# Fitting a minibinder to a Smg homolog

The site on this target, the Protein Smg homolog from Gammaproteobacteria, mixes oily and aromatic side chains with charged ones. A binder must cover the greasy surface without stranding a charge away from water or a partner.

Target sequence: MNENIVDLLVYLFENYLSEQTNLNEQYTKNNIYSGLEQAGFERNAIDSAFDWLLSVNDDSKQHINQSADAIRVYSPLELSILDEEGVEFISYLESTGILTPTTRELLLNGLLNLNADNIDVDDLQWLALIILFSQPDEEQAFASMESLMFDPPVDHEH

Starting binder, 65 residues: SPRRLSEEAKRRIVSIMRQYRELKRENGGDSEVLLKFLVEAAKEESDPAVIAFLLMLIYLILENQ

Co-folded model of the target and the binder:
């Protein structure tokens, strides 16, 4: 079964990347990286994103003990990445139930591991959406995050 | 600038994410069904950024199998 899926992926990569690479062998991680670079991603960012996304999908850290305390204290390193608007936005997502302590910490870990700088609210929306997408228990939070990102403010409030 | 996703690409990617999650619910997380969906979506897309997202997601699913 895995052989059939791999053959299908190789066929896809050849249809989308073959003119650029002239490779007949296989798609490989390099072909995926080349496609992402053509889309505008830097290679170091791609490497860090893959590493982080694999760790988020690992599920081994899903049960963080409840902090019981509603206020999260941010480290100097985290505050060097987040400005006041970013912290306020994360707090907003927590207050509306879109982020839990577990998913909040995955988001903050991603900011640190991706060597993020100049992070704005749009970037935070994307990271939150990706985390919620990858978490099997977060279907309602994912839908709420999607609605927040794309719902017209005039018709329906959150 | 390290990322260049247009508003159009963002909407396409999120639409794909939503369809993926619905399909996953309907099929109990069967990875073969999900991978076929992503492959078919990639074949129909023309925006390189959306195709790259789909390929990245396919790769991540295969690595976690």
């Amino acid at each position: 079964m895995n052989e059939n899926i791999v053959d299908l992926l190789v066929y896809l990569f050849e249809n989308y990347l073959s003119e650029q690479t002239n490779l007949n062998e296989q798609y490989t991680k390099n072909n995926i990286y080349s496609g992402l670079e053509q889309a505008g991603f830097e290679r170091n960012a791609i490497d860090s994103a893959f590493d982080w996304l694999l760790s988020v999908n690992d599920d081994s850290k899903q049960h963080i003990n409840q902090s019981a305390d509603a206020i999260r204290v941010y480290s100097p390193l985290e505050l060097s990445i987040l400005d006041e608007e970013g912290v306020e936005f994360i707090s907003y997502l927590e207050s509306t139930g879109i982020l839990t302590p577990t998913t909040r910490e995955l988001l903050l870990n991603g900011l640190l591991n991706l060597n993020a700088d100049n992070i704005d609210v749009d970037d935070l929306q994307w990271l939150a959406l990706i985390i919620l997408f990858s978490q099997p228990d977060e279907e309602q939070a994912f839908a709420s995050m999607e609605s927040l990102m794309f719902d017209p403010p005039v018709d329906h409030e959150h | 600038s390290p990322r260049r996703l247009s508003e159009e690409a963002k909407r396409r990617i999120v639409s794909i994410m939503r369809q993926y999650r619905e399909l996953k619910r309907e099929n109990g997380g069967d990875s073969e069904v999900l991978l076929k969906f992503l492959v078919e979506a990639a074949k129909e897309e023309s925006d390189p950024a959306v195709i790259a997202f789909l390929l990245m997601l396919i790769y991540l699913i295969l690595e976690n199998q």

All structures and outcomes here are computed, and none reflects a measured affinity. Each variant makes swaps in the binder and is compared with the running best, initially the starting design.

## Variant 1

Q: What does p.Ala49Tyr + p.Asn64Leu do in helix 3?

A: Predicted binding is stronger, and this becomes the running best. Ala49 has no steady partner, whereas Tyr49 rests on target Phe41. Asn64 only grazes target Leu54, while Leu64 lies against both Leu54 and Asn57. Either swap may help by burying more nonpolar surface.

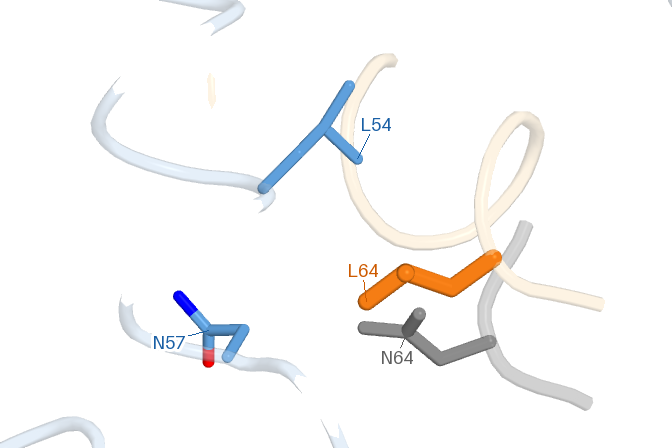
The p.Asn64Leu swap, with the old side chain gray, the new one orange, and target Leu54 and Asn57 blue. In every panel, a dashed line is a polar contact in that particular model; only those that persist from model to model count as bonds in the text.

## Variant 2

Q: How does p.Arg21Glu + p.Ile58Val, in helices 1 and 3, fare?

A: Predicted affinity is far lower, so neither swap is kept. Arg21 forms a salt bridge with target Glu139 and hydrogen-bonds to the backbone of Leu132, Phe133 and Gln135. Glu21 retains only the packing against Phe133. Position 58 still meets target Ile32, making the charge reversal the likelier cause.

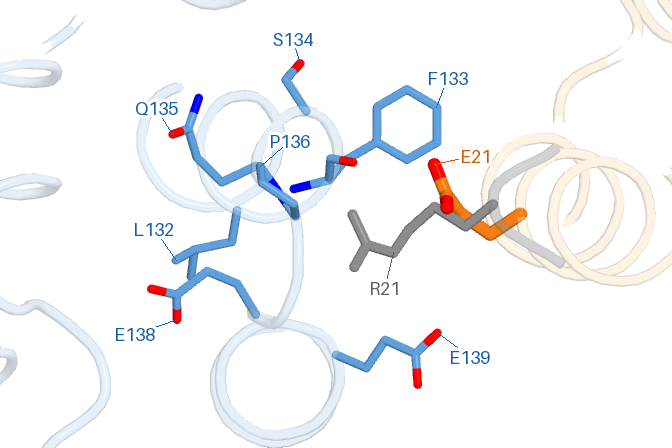
The p.Arg21Glu swap beside target Leu132, Phe133, Gln135 and Glu139.

## Variant 3

Q: What follows from p.Ile13Val + p.Leu55Tyr, in helices 1 and 3?

A: The pair is predicted to destabilize the complex greatly and is dropped. Position 13 stays on target Trp126, but position 55 leaves target Ile5 for Tyr16, Leu17 and Leu23 as the binder shifts. The hydroxyl-bearing ring may fit poorly where leucine sits.

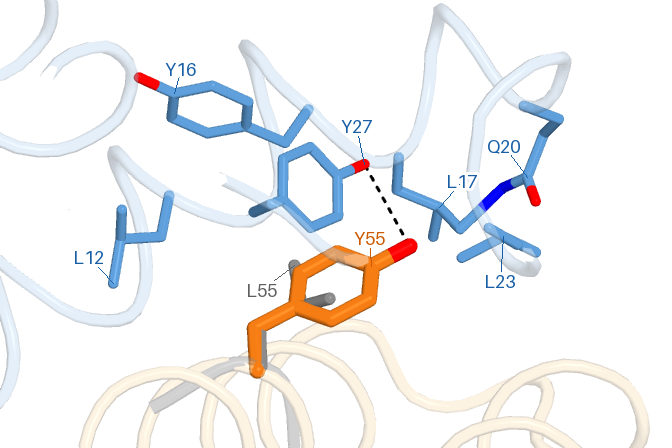
The p.Leu55Tyr swap near target Tyr16, Leu17 and Leu23, with the old binder laid onto the new pose.

## Variant 4

Q: What about p.Leu55Phe + p.Gln65Arg, in helix 3 and the tail?

A: Predicted binding is about the same, and the running best stands. Phe55 trades target Ile5 for Leu9 and Ile32, while Arg65 turns a hydrogen bond with target Glu25 into a salt bridge. A ring at position 55 therefore seems insufficient to explain variant 3.

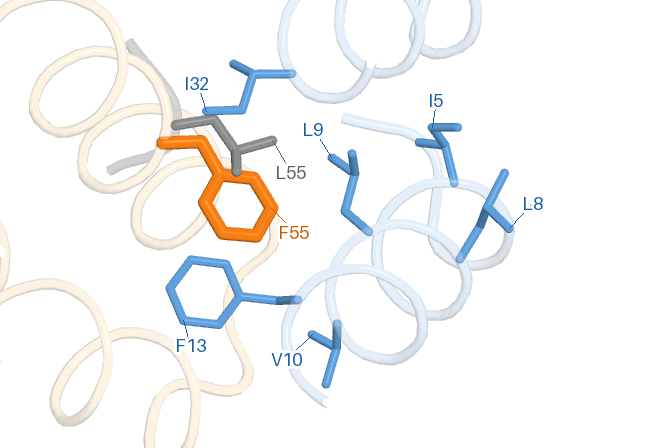
The p.Leu55Phe swap among target Ile5, Leu9 and Ile32.

## Variant 5

Q: What happens with p.Arg11Ile + p.Val14Lys in helix 1?

A: Predicted binding is far weaker, and both are discarded. In the running best, Arg11 and Val14 cover target Phe150, with Val14 also touching Glu146. The variant cannot be placed reliably, so its contacts are unknown. Burying lysine's charge is one plausible cost.

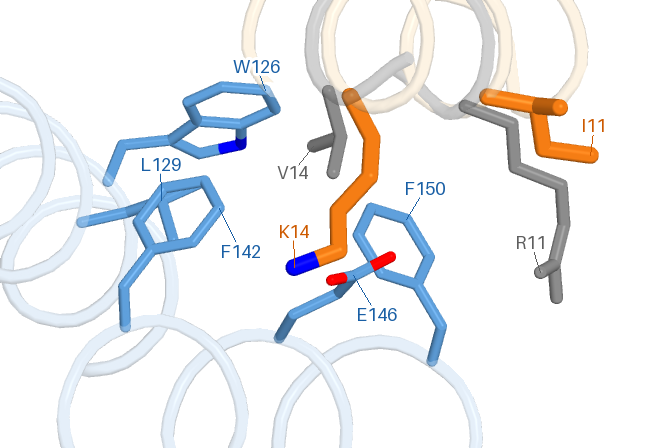
The p.Arg11Ile + p.Val14Lys variant laid onto the earlier pose, near target Glu146 and Phe150.

## Variant 6

Q: How does p.Arg18His + p.Met56Ile, in helices 1 and 3, compare?

A: It is expected to reduce affinity and is set aside. Arg18's salt bridge with target Glu146 gives way to a histidine hydrogen bond, plus packing against Phe142 and Glu146. Position 56 keeps target Phe50. The lost charge pairing may matter, though isoleucine's branching could too.

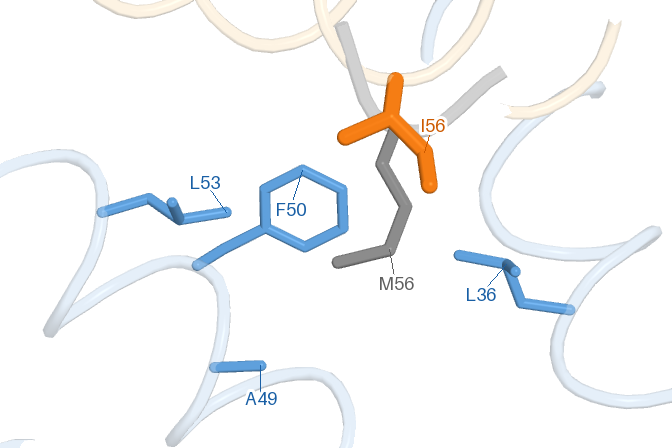
The p.Met56Ile swap beside target Leu36, Phe50 and Leu53.

## Variant 7

Q: What comes of p.Leu57Met + p.Ile58Arg in helix 3?

A: It is predicted to diminish binding sharply, leaving the running best in place. Position 57 keeps target Phe133, but Arg58 abandons target Ile32 and merely brushes Asn24. The binder shifts, and its Leu62 loses target Glu25, Thr28 and Lys29. A charge probably suits the oily spot at Ile32 poorly.

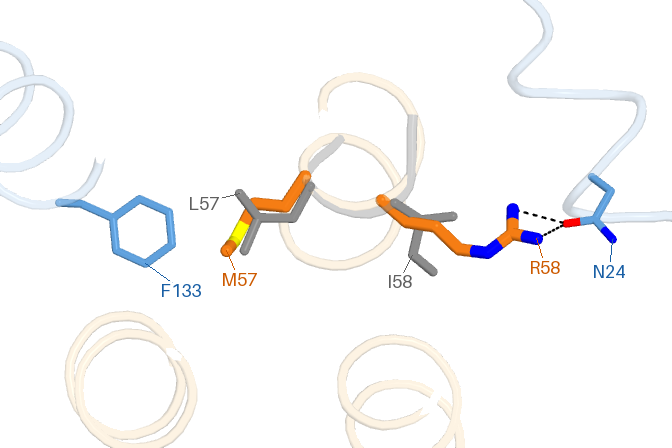
The p.Leu57Met + p.Ile58Arg swaps with target Asn24 and Phe133, the old binder overlaid on the new pose.

## Variant 8

Q: What does p.Val39Ile + p.Tyr49Gly do in helices 2 and 3?

A: Predicted affinity is lower, so neither carries forward. Position 39 loses its faint touch on target Phe13, and Gly49 has no side chain to cover target Phe41. Glycine also tends to loosen helices, a possible further cost.

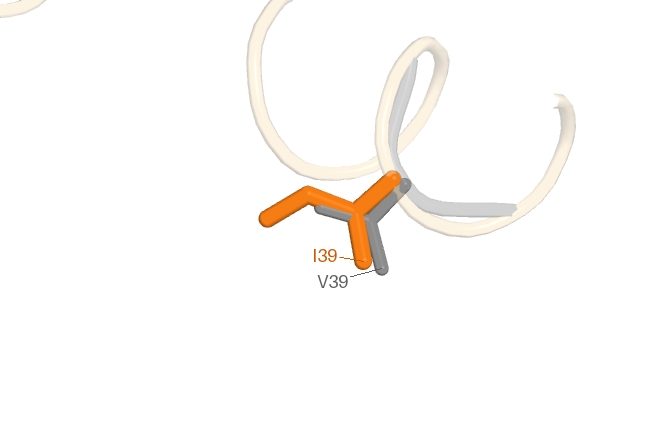
The p.Val39Ile swap, with the old binder laid onto the new pose and no target residue close enough to draw.

## Variant 9

Q: What results from p.Ile58Tyr + p.Leu62Phe in helix 3?

A: Predicted binding is weaker, and the pair is dropped. Position 58 moves from target Ile32 to Phe13. Phe62 keeps target Thr28 but exchanges Glu25 and Lys29 for Tyr16. The binder settles differently, suggesting that the rings together are too bulky for the earlier fit.

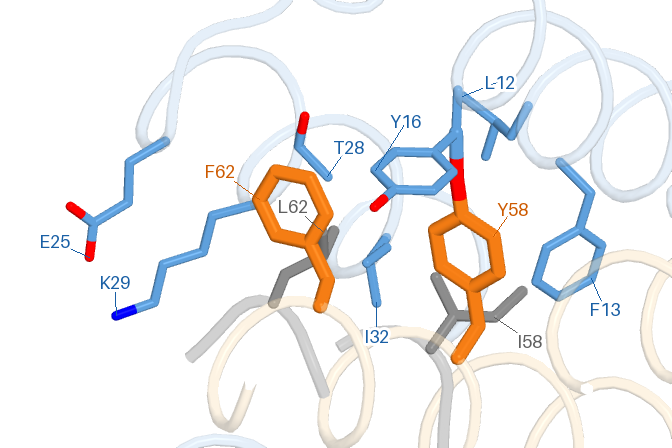
The p.Ile58Tyr + p.Leu62Phe swaps among target Phe13, Tyr16, Thr28 and Ile32.

## Variant 10

Q: How does p.Val14Leu + p.Lys36Val, in helices 1 and 2, fare?

A: Predicted affinity is essentially unchanged, and the running best stays. Leu14 meets target Glu146 and Phe150 just as valine does, so a somewhat larger nonpolar group seems tolerated. Position 36 gives up target Leu17 for a glancing contact with Tyr16.

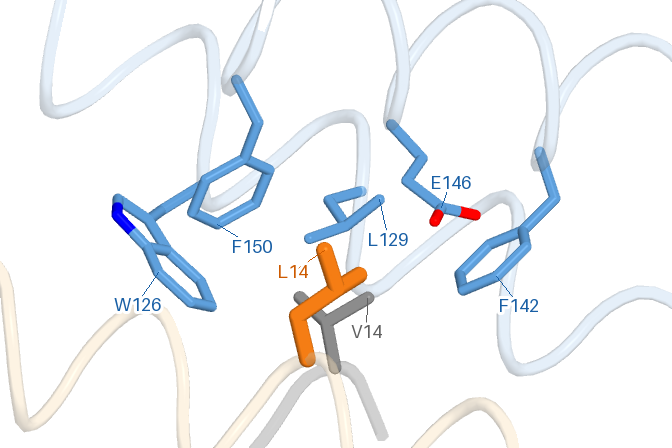
The p.Val14Leu swap beside target Trp126, Glu146 and Phe150.

## Variant 11

Q: What about p.Glu7Pro + p.Glu63Lys, in helices 1 and 3?

A: The pair is predicted to destabilize the complex and is not kept. Lys63 still touches target Leu54 but loses glutamate's salt bridge with target Lys29. Pro7 gives up a marginal contact with target Phe150. Charge repulsion or proline's strain on a helix could be responsible.

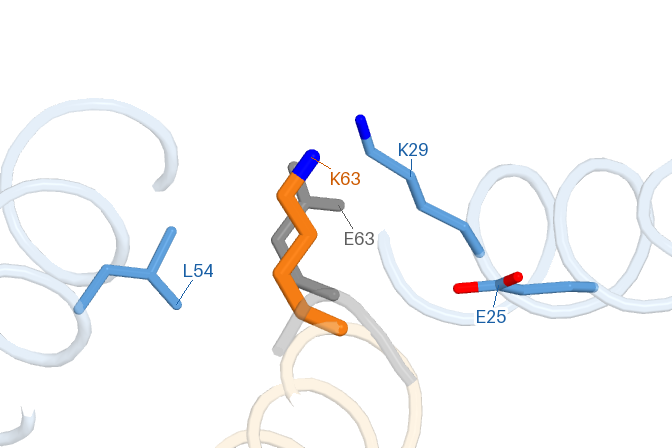
The p.Glu63Lys swap with target Glu25, Lys29 and Leu54.

## Variant 12

Q: What follows from p.Lys10Leu + p.Leu35Trp, in helices 1 and 2?

A: It is expected to reduce affinity greatly, so both are discarded. Lys10 pairs with target Asp122 and lies against Trp126 and Phe150, whereas Leu10 touches Met149 and Phe150. Position 35 goes from no steady contact to skimming target Leu23. The loss of lysine's combined charge and packing is the likelier explanation.

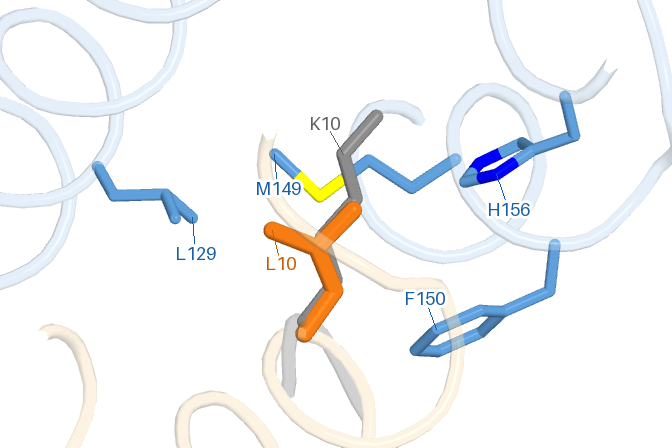
The p.Lys10Leu swap near target Met149 and Phe150, the old binder overlaid on the new pose.

## Variant 13

Q: What happens with p.Met17Ile + p.Leu62Ser, in helices 1 and 3?

A: Predicted binding is much weaker, and the running best stands. Ile17 keeps target Leu129, Phe133 and Phe142 but misses Ile130. Ser62 hardly reaches target Lys29 and loses Glu25 and Thr28. The binder shifts, taking its Lys10 and Ile13 off target Trp126. Shorter reach at either swapped position could contribute.

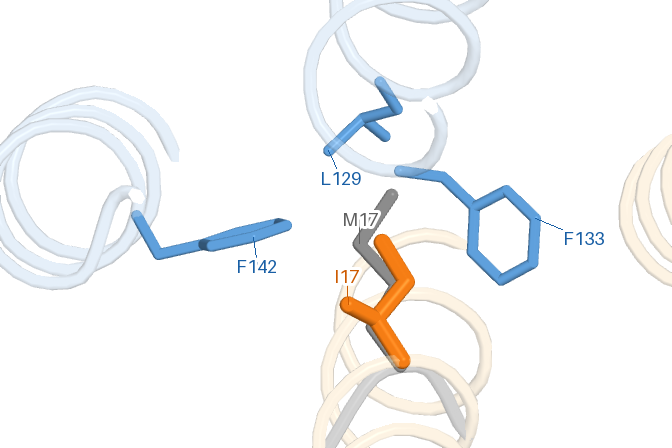
The p.Met17Ile swap among target Leu129, Phe133 and Phe142, with the old binder laid onto the new pose.

## Variant 14

Q: How does p.Glu63Lys + p.Gln65Met, in helix 3 and the tail, compare?

A: Predicted affinity is lower, and neither is kept. Position 63 switches its salt bridge from target Lys29 to Glu25, while Met65 leaves Glu25 for target Tyr16. Binder Leu62 loses its packing. Both variants with Lys63 fall behind, which suggests a preference for glutamate without isolating it.

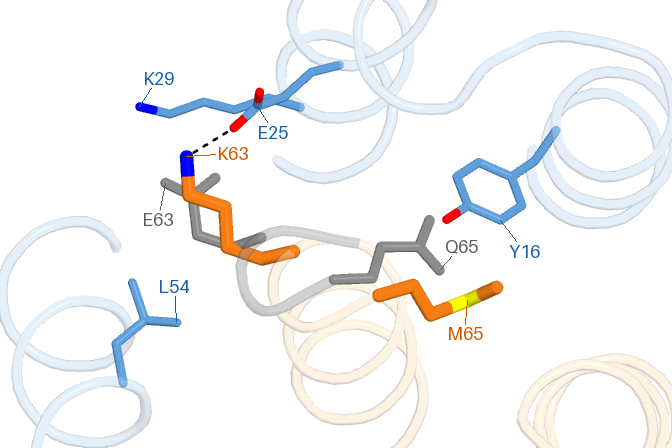
The p.Glu63Lys + p.Gln65Met swaps beside target Tyr16, Glu25 and Lys29.

## Variant 15

Q: What does p.Val39Ile + p.Leu60Met do in helices 2 and 3?

A: Predicted binding holds about level, and the running best stays. Met60 preserves leucine's contacts with target Leu53, Leu54 and Asn57. Ile39 meets target Leu12, Phe13 and Tyr16, where valine only grazes Phe13. Its apparent tolerance here points toward Gly49 as the problem in variant 8.

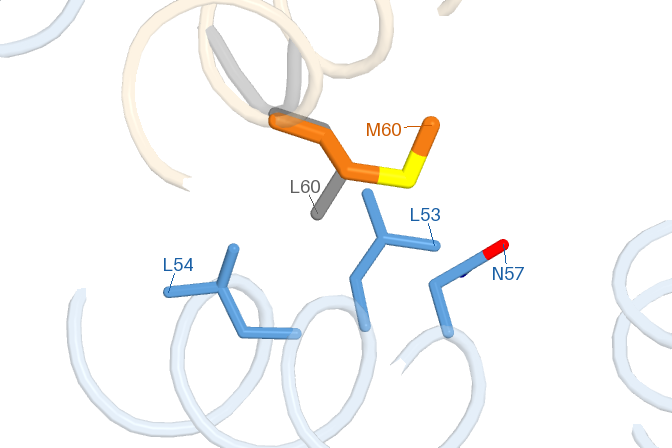
The p.Leu60Met swap with target Leu53, Leu54 and Asn57.

## Variant 16

Q: What comes of p.Glu32Arg + p.Lys43Leu in helix 2?

A: The pair is predicted to boost binding and joins the running best. Glu32 has no steady partner, but Arg32 lies against target Tyr16. Leu43 keeps lysine's contact with target Phe13 and adds Leu9. Binder Ala42 and Tyr59 also gain target Leu9 and Tyr33, respectively. Broader packing may explain the gain, though neither swap is tested alone.

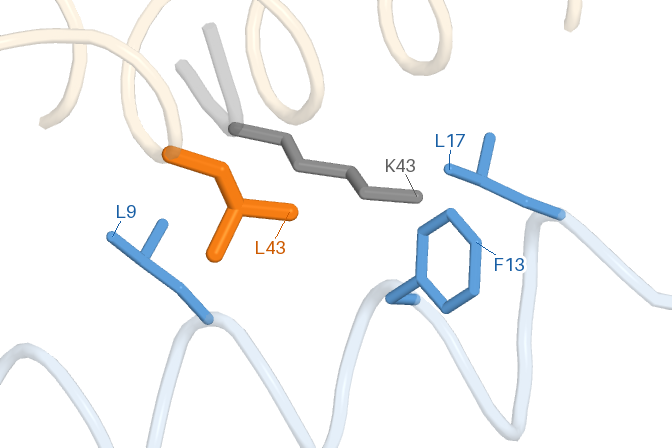
The p.Lys43Leu swap near target Leu9, Phe13 and Leu17.

## Variant 17

Q: What results from p.Met56Thr + p.Leu62Ile in helix 3?

A: It is expected to enhance affinity and becomes the running best. Position 56 still touches target Phe50, and position 62 still meets target Glu25, Thr28 and Lys29. These unchanged contacts do not explain the gain.

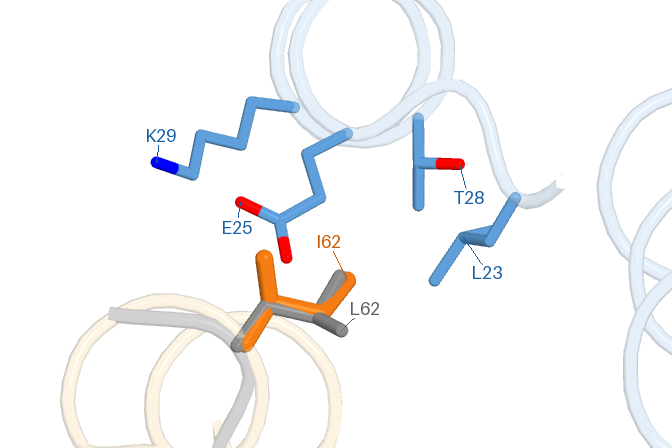
The p.Leu62Ile swap beside target Glu25, Thr28 and Lys29.

## What the target wants

The overall best is variant 17, with predicted binding far stronger than the starting design's. It carries p.Glu32Arg + p.Lys43Leu + p.Ala49Tyr + p.Met56Thr + p.Leu62Ile + p.Asn64Leu.

Final sequence: SPRRLSEEAKRRIVSIMRQYRELKRENGGDSRVLLKFLVEAALEESDPYVIAFLLTLIYLIIELQ

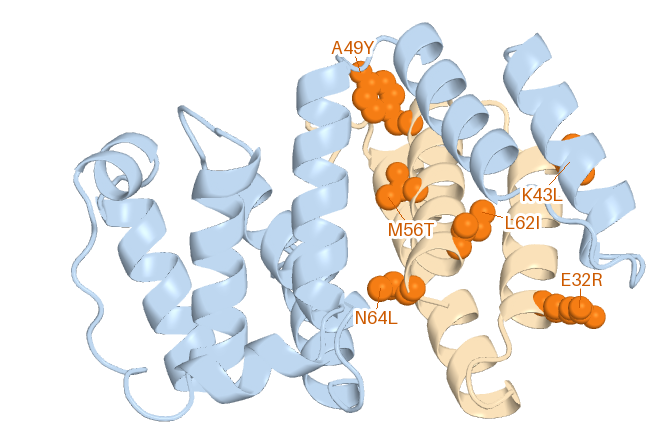
The final complex, target pale blue and binder pale orange, with side chains that differ from the start as orange spheres.

On binder helix 1, the predictions favor positive Lys10, Arg18 and Arg21 facing target Asp122, Glu146 and Glu139. Between them, nonpolar Ile13, Val14 or Leu14, and Met17 cover the target's aromatic patch around Trp126, Phe133 and Phe150.

On helices 2 and 3, they favor Arg32 against target Tyr16, Leu43 against target Leu9, Tyr49 against target Phe41 and Leu64 against target Leu54. They also favor aliphatic side chains at 58 and 62, Thr56 together with Ile62, and a negative Glu63 opposite target Lys29.

Because the swaps come in pairs, each preference is an inference. The predictions argue against removing those salt bridges, putting positive charge at binder positions 14 or 58, placing tyrosine at 55 or rings at both 58 and 62, and introducing glycine or proline into the helices.